One leucine sits on a strand of the target, a bacterial TIGR02450 family Trp-rich protein, where all three CDRs of a nanobody converge. Around it lie other hydrophobic side chains, a glutamine and a glutamate.

The target sequence is: MNTFSTDTLLFSKWTKESRHELTERFYLVVACQRDAQGQLQQVVMQDINTLLEQEMDWHELEDPAHWHMGWN

The starting nanobody, 125 residues long, is: EVQLVESGGGLVQAGGSLRLFCAASGFTFSISPLAWLRQAPGKRREWVAYINELGLTFYADSVRDRFTISRDNAKNTVSLQMNSLKPEDTAIYFCAAYERLPGGYGVNGEENVHWGQGTQVTVSS

A model of the two together, with the target as the first chain:
């Protein structure tokens, strides 16, 4: 399980793992979306090579089978 | 219609400097993140520098401390200052933008990503 603080997610670097692709894809967290109580709900991830943005549940970043921290 | 037009490329000796410019139109520039990417002969396109709407910047390791991305929201331009150029920096350089729509995040699509036609940078030894 990936370990991180939700307070440090904005502009953090991530690599998405893919079982069907030979190349790793690099992402930047570009927004953190919070509810009215301030609780993190979703993050916006931007693929740095395509500039496409996607929203996703922040808990998906906890799964090391799909994500790891850093651009390496 | 969205347009991104790069300029400032050319031939320069190793150790020299160039400044690239990208003129943008047809979208809300001030809320949109921008990037420079490059493609060397026989290689895949790679990102070089990124700047968001708040002015925060990120760089590829290969260009860190040598290149500086900046934006001018009054002129709708993004630029790339390239110092200490190396022959490995030879490439076609592309300006790119993610067109963010008013109202914030959450609208995603390939039609929101725009690319310029590129400008050639050649660094001779």
């Amino acid at each position: 399980m990936n370990t991180f603080s939700t307070d440090t997610l904005l502009f953090s670097k991530w690599t998405k793992e893919s079982r069907h692709e030979l190349t790793e894809r690099f992402y930047l967290v570009v927004a953190c979306q919070r509810d009215a109580q301030g609780q993190l709900q979703q993050v916006v991830m931007q693929d740095i090579n395509t500039l496409l943005e996607q929203e996703m549940d922040w808990h998906e970043l906890e799964d090391p089978a799909h994500w790891h921290m850093g651009w390496n | 219609e969205v347009q991104l037009v790069e300029s400032g490329g050319g031939l320069v000796q190793a150790g020299g400097s160039l400044r690239l410019f990208c003129a943008a139109s047809g979208f809300t520039f001030s809320i949109s993140p921008l990037a420079w990417l490059r493609q060397a002969p026989g290689k895949r396109r790679e990102w070089v520098a990124y700047i968001n709407e708040l002015g925060l910047t990120f760089y590829a390791d290969s260009v860190r401390d040598r290149f500086t991305i900046s934006r001018d929201n009054a002129k709708n331009t993004v630029s790339l200052q390239m110092n200490s150029l190396k022959p490995e920096d030879t490439a076609i350089y592309f300006c790119a933008a993610y067109e963010r729509l008013p109202g914030g995040y959450g609208v995603n699509g390939e039609e929101n990503v725009h690319w310029g036609q590129g400008t050639q940078v050649t660094v001779s030894s």

Every structure and effect here comes from computational prediction rather than measurement. Numbering is sequential along each chain, with no antibody scheme. Each mutant is compared with the parent, the best design so far.

Can anyone tell me whether A35V+Y50P gains or loses affinity? It is predicted to lose a great deal. In the parent, Ala35 in CDR1 rests against that central leucine, the target's Leu51. Tyr50 in CDR2 lies across the target's Leu28, Gln46, Ile48 and Leu51 and hydrogen-bonds to Gln46. The mutant cannot be placed reliably. Proline removes the ring and hydroxyl, and valine may crowd Leu51, but we cannot divide the blame.

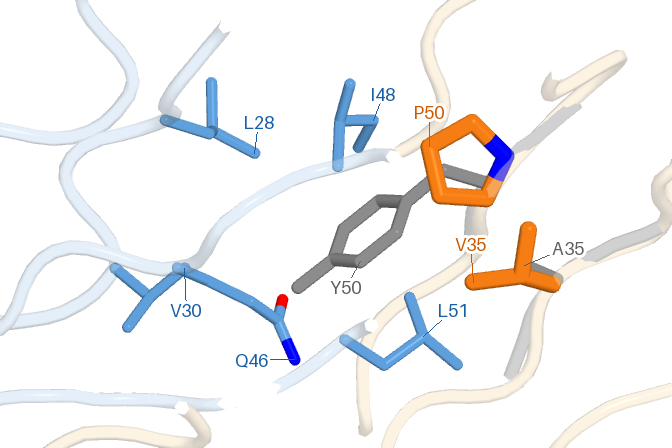
Y50P+A35V laid onto the parent's pose, with old side chains gray, new ones orange, and target Leu28, Gln46, Ile48 and Leu51 blue. Here and below, any dashes link polar atoms that lie close in one sampled model; some don't hold up in repeat predictions, and the text doesn't count them.

What's the verdict on P33A+F58L? Unfavourable, with far weaker predicted binding. The binder's Pro33 only grazes the target's Gln46 and Glu53, while its Phe58 sits against Phe11 and Leu28. No dependable pose emerges. A more flexible CDR1 or a smaller side chain at 58 could be responsible, and the pair does not tell us which.

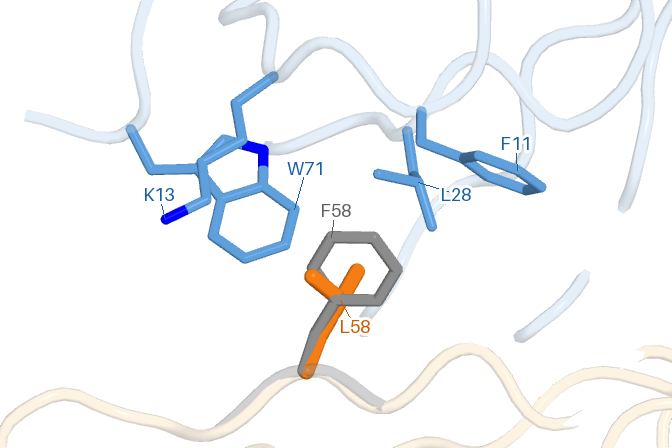
F58L laid onto the parent's pose, near target Phe11, Lys13, Leu28 and Trp71.

Would you say Y50N binds more tightly or more loosely than the parent? More loosely, in the prediction. Asparagine can form hydrogen bonds, but it is probably too short and polar to cover the hydrophobic patch under the tyrosine. Its own contacts are uncertain.

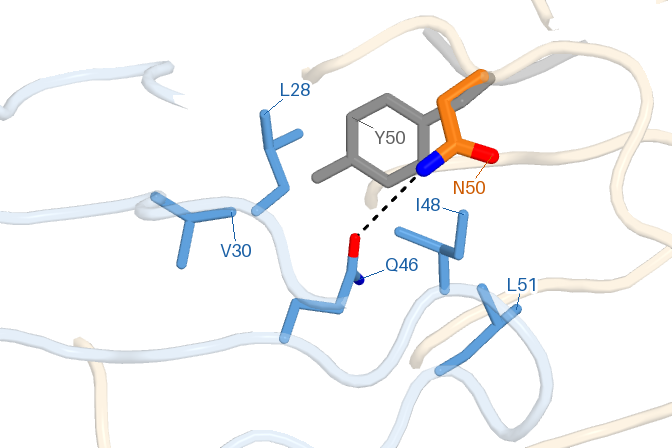
Y50N beside target Leu28, Gln46, Ile48 and Leu51.

Is binding impaired by P33A+Y105R? Yes, modelled binding is impaired. Tyr105 in CDR3 leans on the target's Ala31, a small nonpolar partner with little to offer a charged arginine. However, the mutant has no trustworthy pose and also lacks Pro33, so neither substitution is isolated.

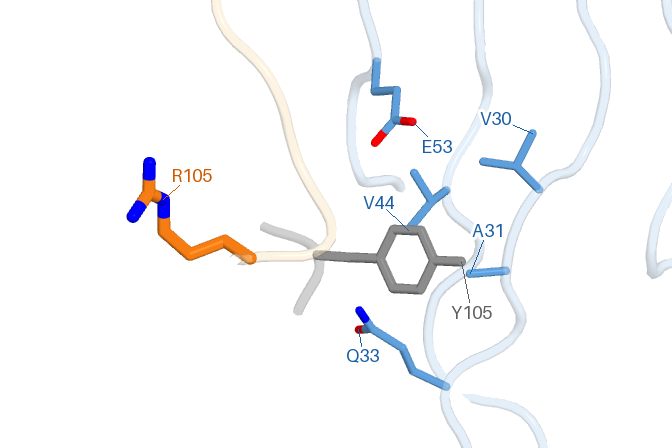
Y105R near target Val30, Ala31, Val44 and Glu53.

How would you rate V113Y for affinity: positive, negative or null? Strongly negative, as computed. Val113 in CDR3 nestles against the target's Leu51 and Leu52. With tyrosine there, the binder finds no convincing position, which suggests that the space suits a compact hydrophobic group better than a long ring.

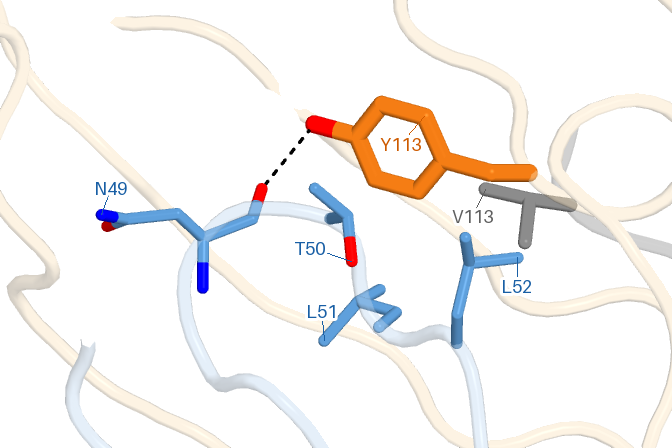
V113Y beside target Asn49, Thr50, Leu51 and Leu52.

Suppose we can only afford mutants that improve binding: does G109N qualify? It qualifies, since predicted binding goes up, and it becomes the parent. Glycine and asparagine at this CDR3 position both just brush the target's Leu52. Elsewhere, the binder's Arg64 is no longer close to the like-charged target Lys13, and its Tyr98 loses contact with Leu52. Reduced repulsion or a steadier loop might help, but the local contacts do not explain the gain.

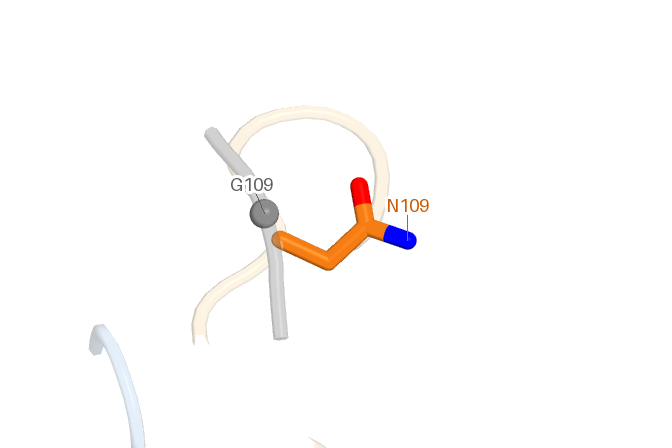
G109N, with no target residue close enough to be drawn.

Does Y50L gain or lose affinity against this parent? It is expected to lose affinity. Leucine only skims the target's Leu28, Gln46 and Leu51, giving up tyrosine's contact with Ile48 and its hydrogen bond. Hydrophobic character alone seems insufficient. The Arg64 repulsion also returns, as does the contact between binder Tyr98 and target Leu52.

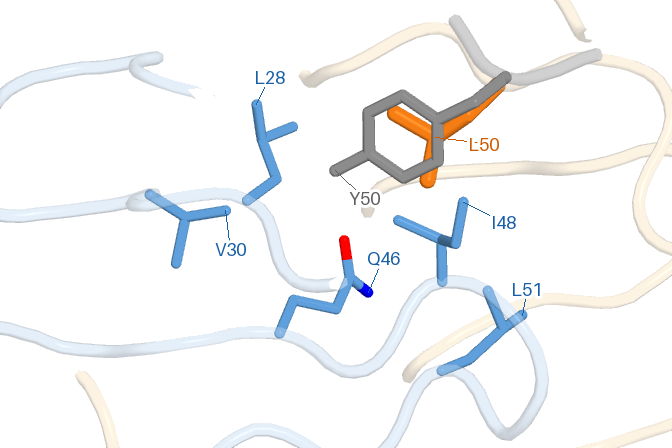
Y50L with target Leu28, Gln46, Ile48 and Leu51.

What's your verdict on Y98W? Very unfavourable, with much weaker computed binding. The parent's Tyr98, in CDR3, presses against the target's Leu51 and Glu53. The mutant cannot be positioned with confidence, perhaps because tryptophan's fused rings are too broad for this spot.

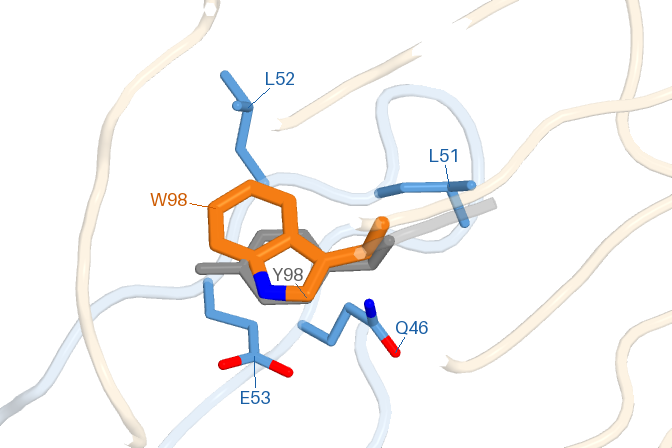
Y98W near target Gln46, Leu51, Leu52 and Glu53.

Does Y50R hold the target more tightly or more loosely? More loosely, the prediction says. Arginine keeps the hydrogen bond to the target's Gln46 and the contact with Leu28, but no longer covers Ile48 or Leu51. Reach and hydrogen bonding apparently cannot replace the flat surface of a ring.

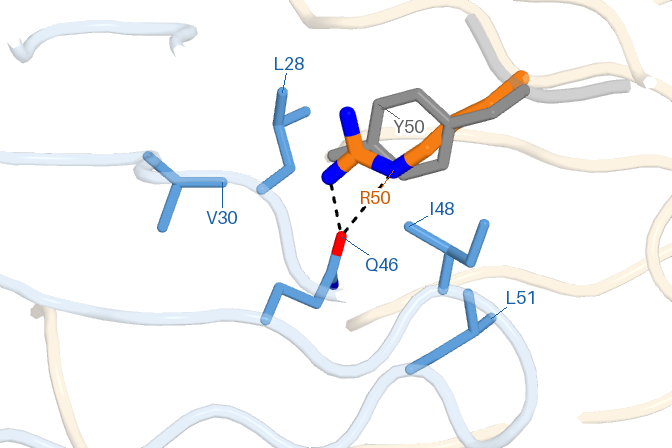
Y50R among target Leu28, Gln46, Ile48 and Leu51.

Does N52D impair binding? Yes, the predicted impairment is severe. The binder's Asn52, in CDR2, makes only glancing contact with the target's Phe11, and the mutant has no reliable pose. So light a contact hardly explains the loss, though a negative charge may be costly to shield from water beside a nonpolar ring.

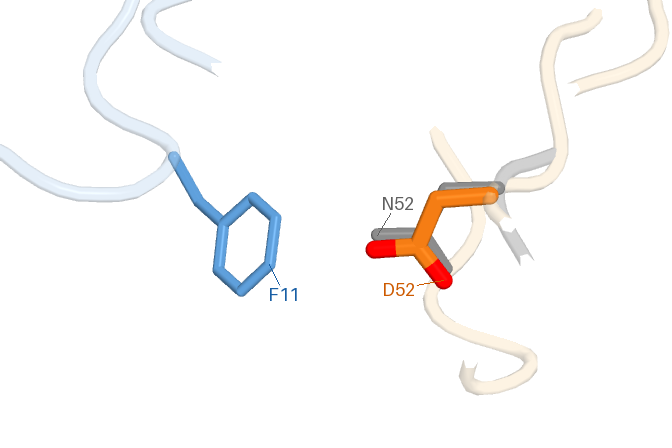
N52D next to target Phe11.

Is V107L positive, negative or null for affinity? Null, as modelled, so the parent stays. Neither valine nor leucine at this CDR3 position keeps a lasting contact with the target, so the extra carbon presumably has nothing to gain.

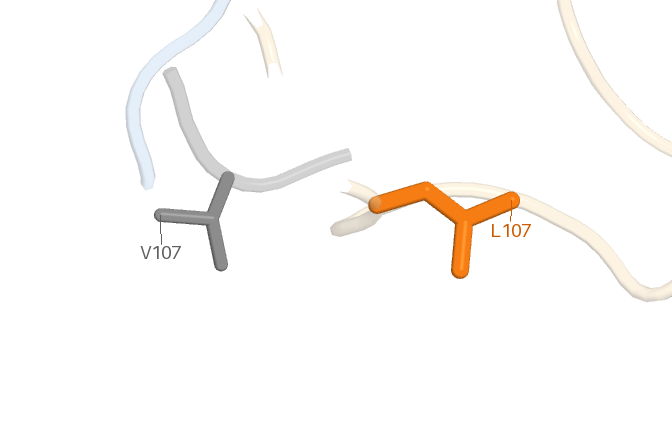
V107L, with the parent laid onto the mutant's pose and no target residue near enough to be drawn.

If we pay only for better binding, does N108W make the cut? It doesn't, as expected binding falls sharply. Asn108 in CDR3 has no persistent target contact, and the mutant's placement is uncertain, so contacts give no explanation. A bulky ring might disturb the loop's shape.

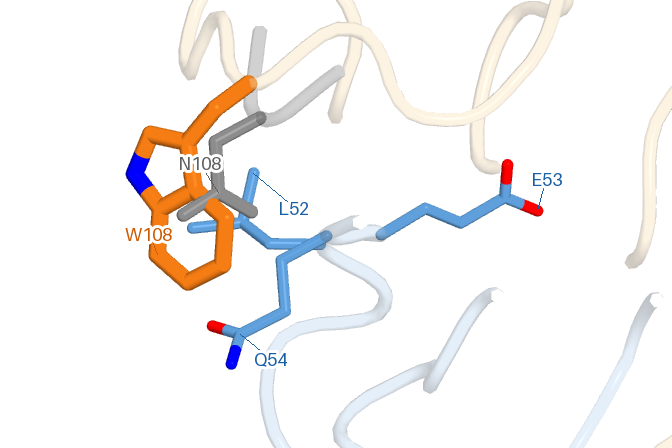
N108W near target Leu52, Glu53 and Gln54.

Who can tell me whether N108Y gains or loses affinity? It loses predicted affinity. Unlike asparagine, tyrosine reaches the target's Glu53, but only faintly. The binder's Arg64 is again near Lys13, and its Tyr98 meets Leu52 once more. Both aromatic substitutions at 108 may shift how the binder sits without adding useful packing.

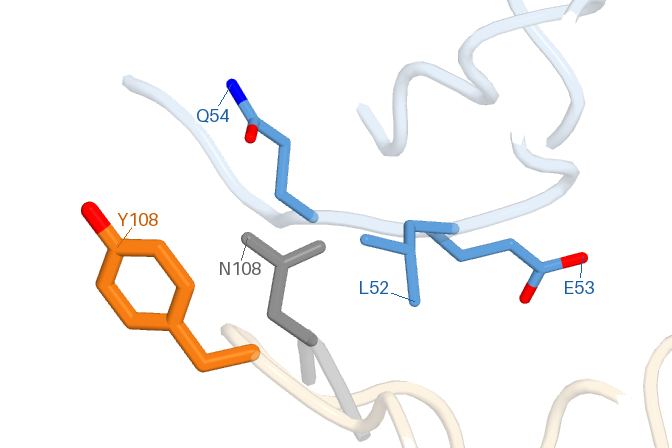
N108Y alongside target Leu52, Glu53 and Gln54.

And the verdict on Y98R? Favourable: computed binding improves, and this mutant, which retains G109N, becomes the parent. Arginine preserves tyrosine's packing against the target's Leu51 and Glu53, then adds a hydrogen bond to the Leu51 backbone and a salt bridge to Glu53. Its slender stem and charged tip seem well matched to this strand, although the binder's Val113 loses contact with Leu52.

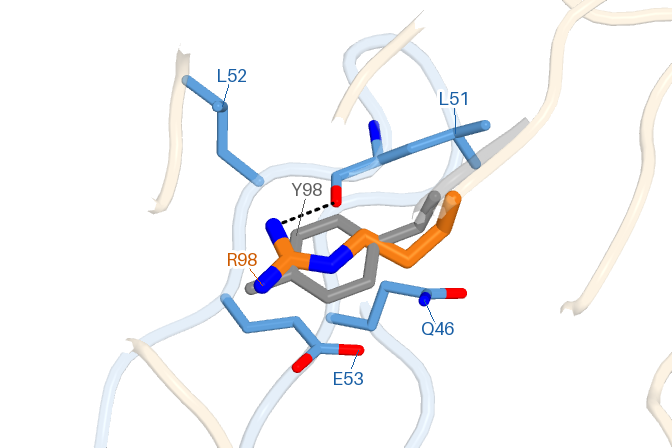
Y98R beside target Gln46, Leu51, Leu52 and Glu53.

Would you expect T57I+F58L to bind more tightly or more loosely? More tightly, by prediction, and both substitutions pass into the parent. Neither threonine nor isoleucine at 57 steadily touches the target. Phe58, which by now lies against the target's Lys13, Leu28 and Trp71, gives way to a leucine that keeps Leu28 and Trp71. Meanwhile the binder's Trp47 gains packing with Asn49, and its Tyr50 with Ile48, suggesting a closer fit. Neither substitution can take sole credit, and recall that F58L fares very poorly alongside P33A in the starting design.

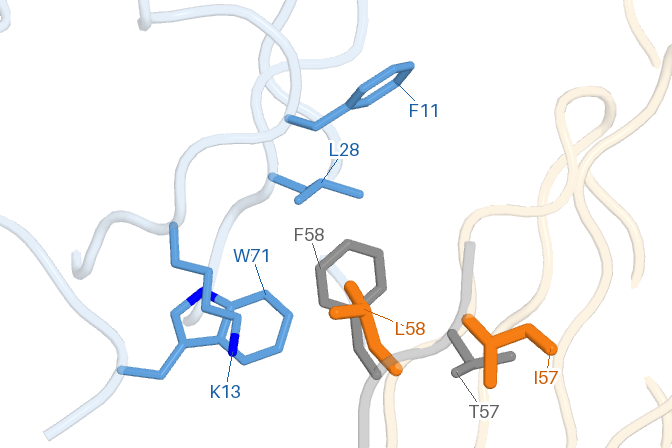
T57I+F58L with target Phe11, Lys13, Leu28 and Trp71.

Is binding impaired by R98H? Yes, it is predicted to weaken. Histidine retains the hydrogen bond to the target's Leu51 backbone and still touches Glu53, but the salt bridge and the packing against Leu51 disappear. Shorter and mostly uncharged, it probably does only part of arginine's job.

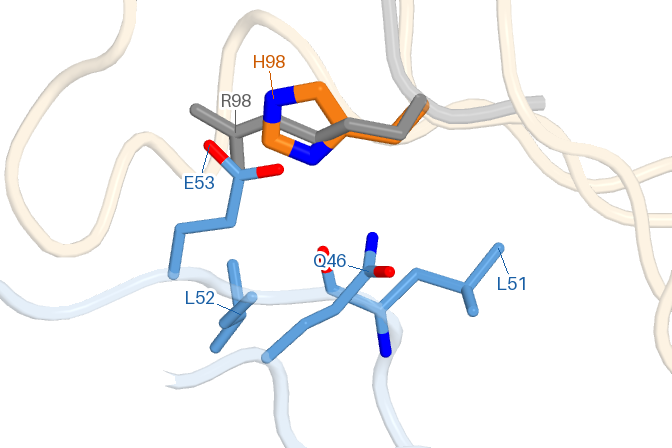
R98H near target Gln46, Leu51, Leu52 and Glu53.

Would you rate Y50D positive, negative or null? Strongly negative for predicted affinity. Of tyrosine's packing and hydrogen bonding, only a slight touch on the target's Gln46 survives, and the binder's Trp47 loses its packing with Asn49. A short, charged side chain likely leaves the hydrophobic patch poorly covered.

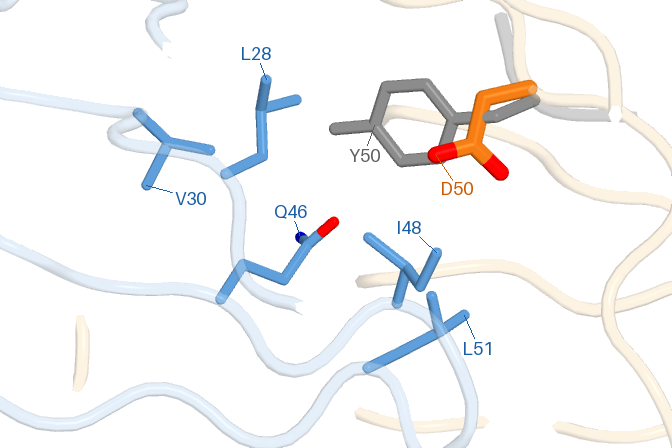
Y50D beside target Leu28, Gln46, Ile48 and Leu51.

The best design of the series carries T57I+F58L+Y98R+G109N and is predicted to bind far better than the start, with a confidently modelled interface.

Its sequence is: EVQLVESGGGLVQAGGSLRLFCAASGFTFSISPLAWLRQAPGKRREWVAYINELGLILYADSVRDRFTISRDNAKNTVSLQMNSLKPEDTAIYFCAARERLPGGYGVNNEENVHWGQGTQVTVSS

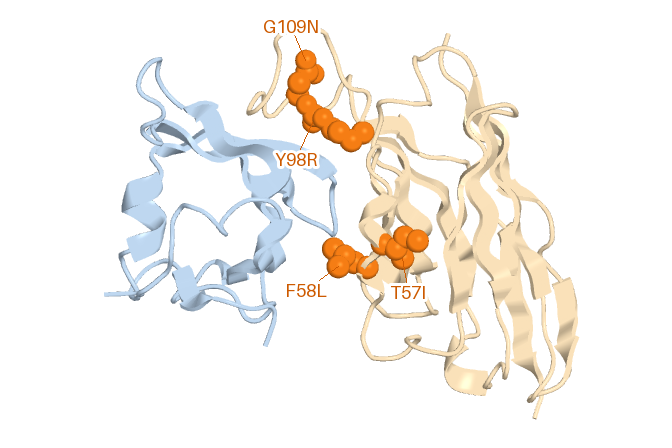
The final complex, with the target pale blue, the binder pale orange and the side chains that differ from the start as orange spheres.

So what does this target want from a binder? The predictions favour surrounding its Leu51 while satisfying the polar groups nearby. At binder position 50 they prefer tyrosine to every alternative tried, with a ring to cover Leu28, Ile48 and Leu51 and a hydrogen bond to Gln46. At 98 they prefer arginine, which reaches the Leu51 backbone and joins the binder's Arg100 in pairing with Glu53. The binder's compact Ala35 and Val113 complete this centre.

Around it, the favoured design lays Trp47 on the target's Ile48, Asn49 and Trp71, Leu54 and Leu56 on its Phe11, and Tyr105 on its Val30, Ala31 and Val44. The predictions also favour the binder's Ile57 and Leu58 as a pair, and Asn109 for less clear reasons. They argue against replacing Tyr50, against tryptophan or histidine at 98, against large rings at 108 or 113, and against a negative charge at binder position 52.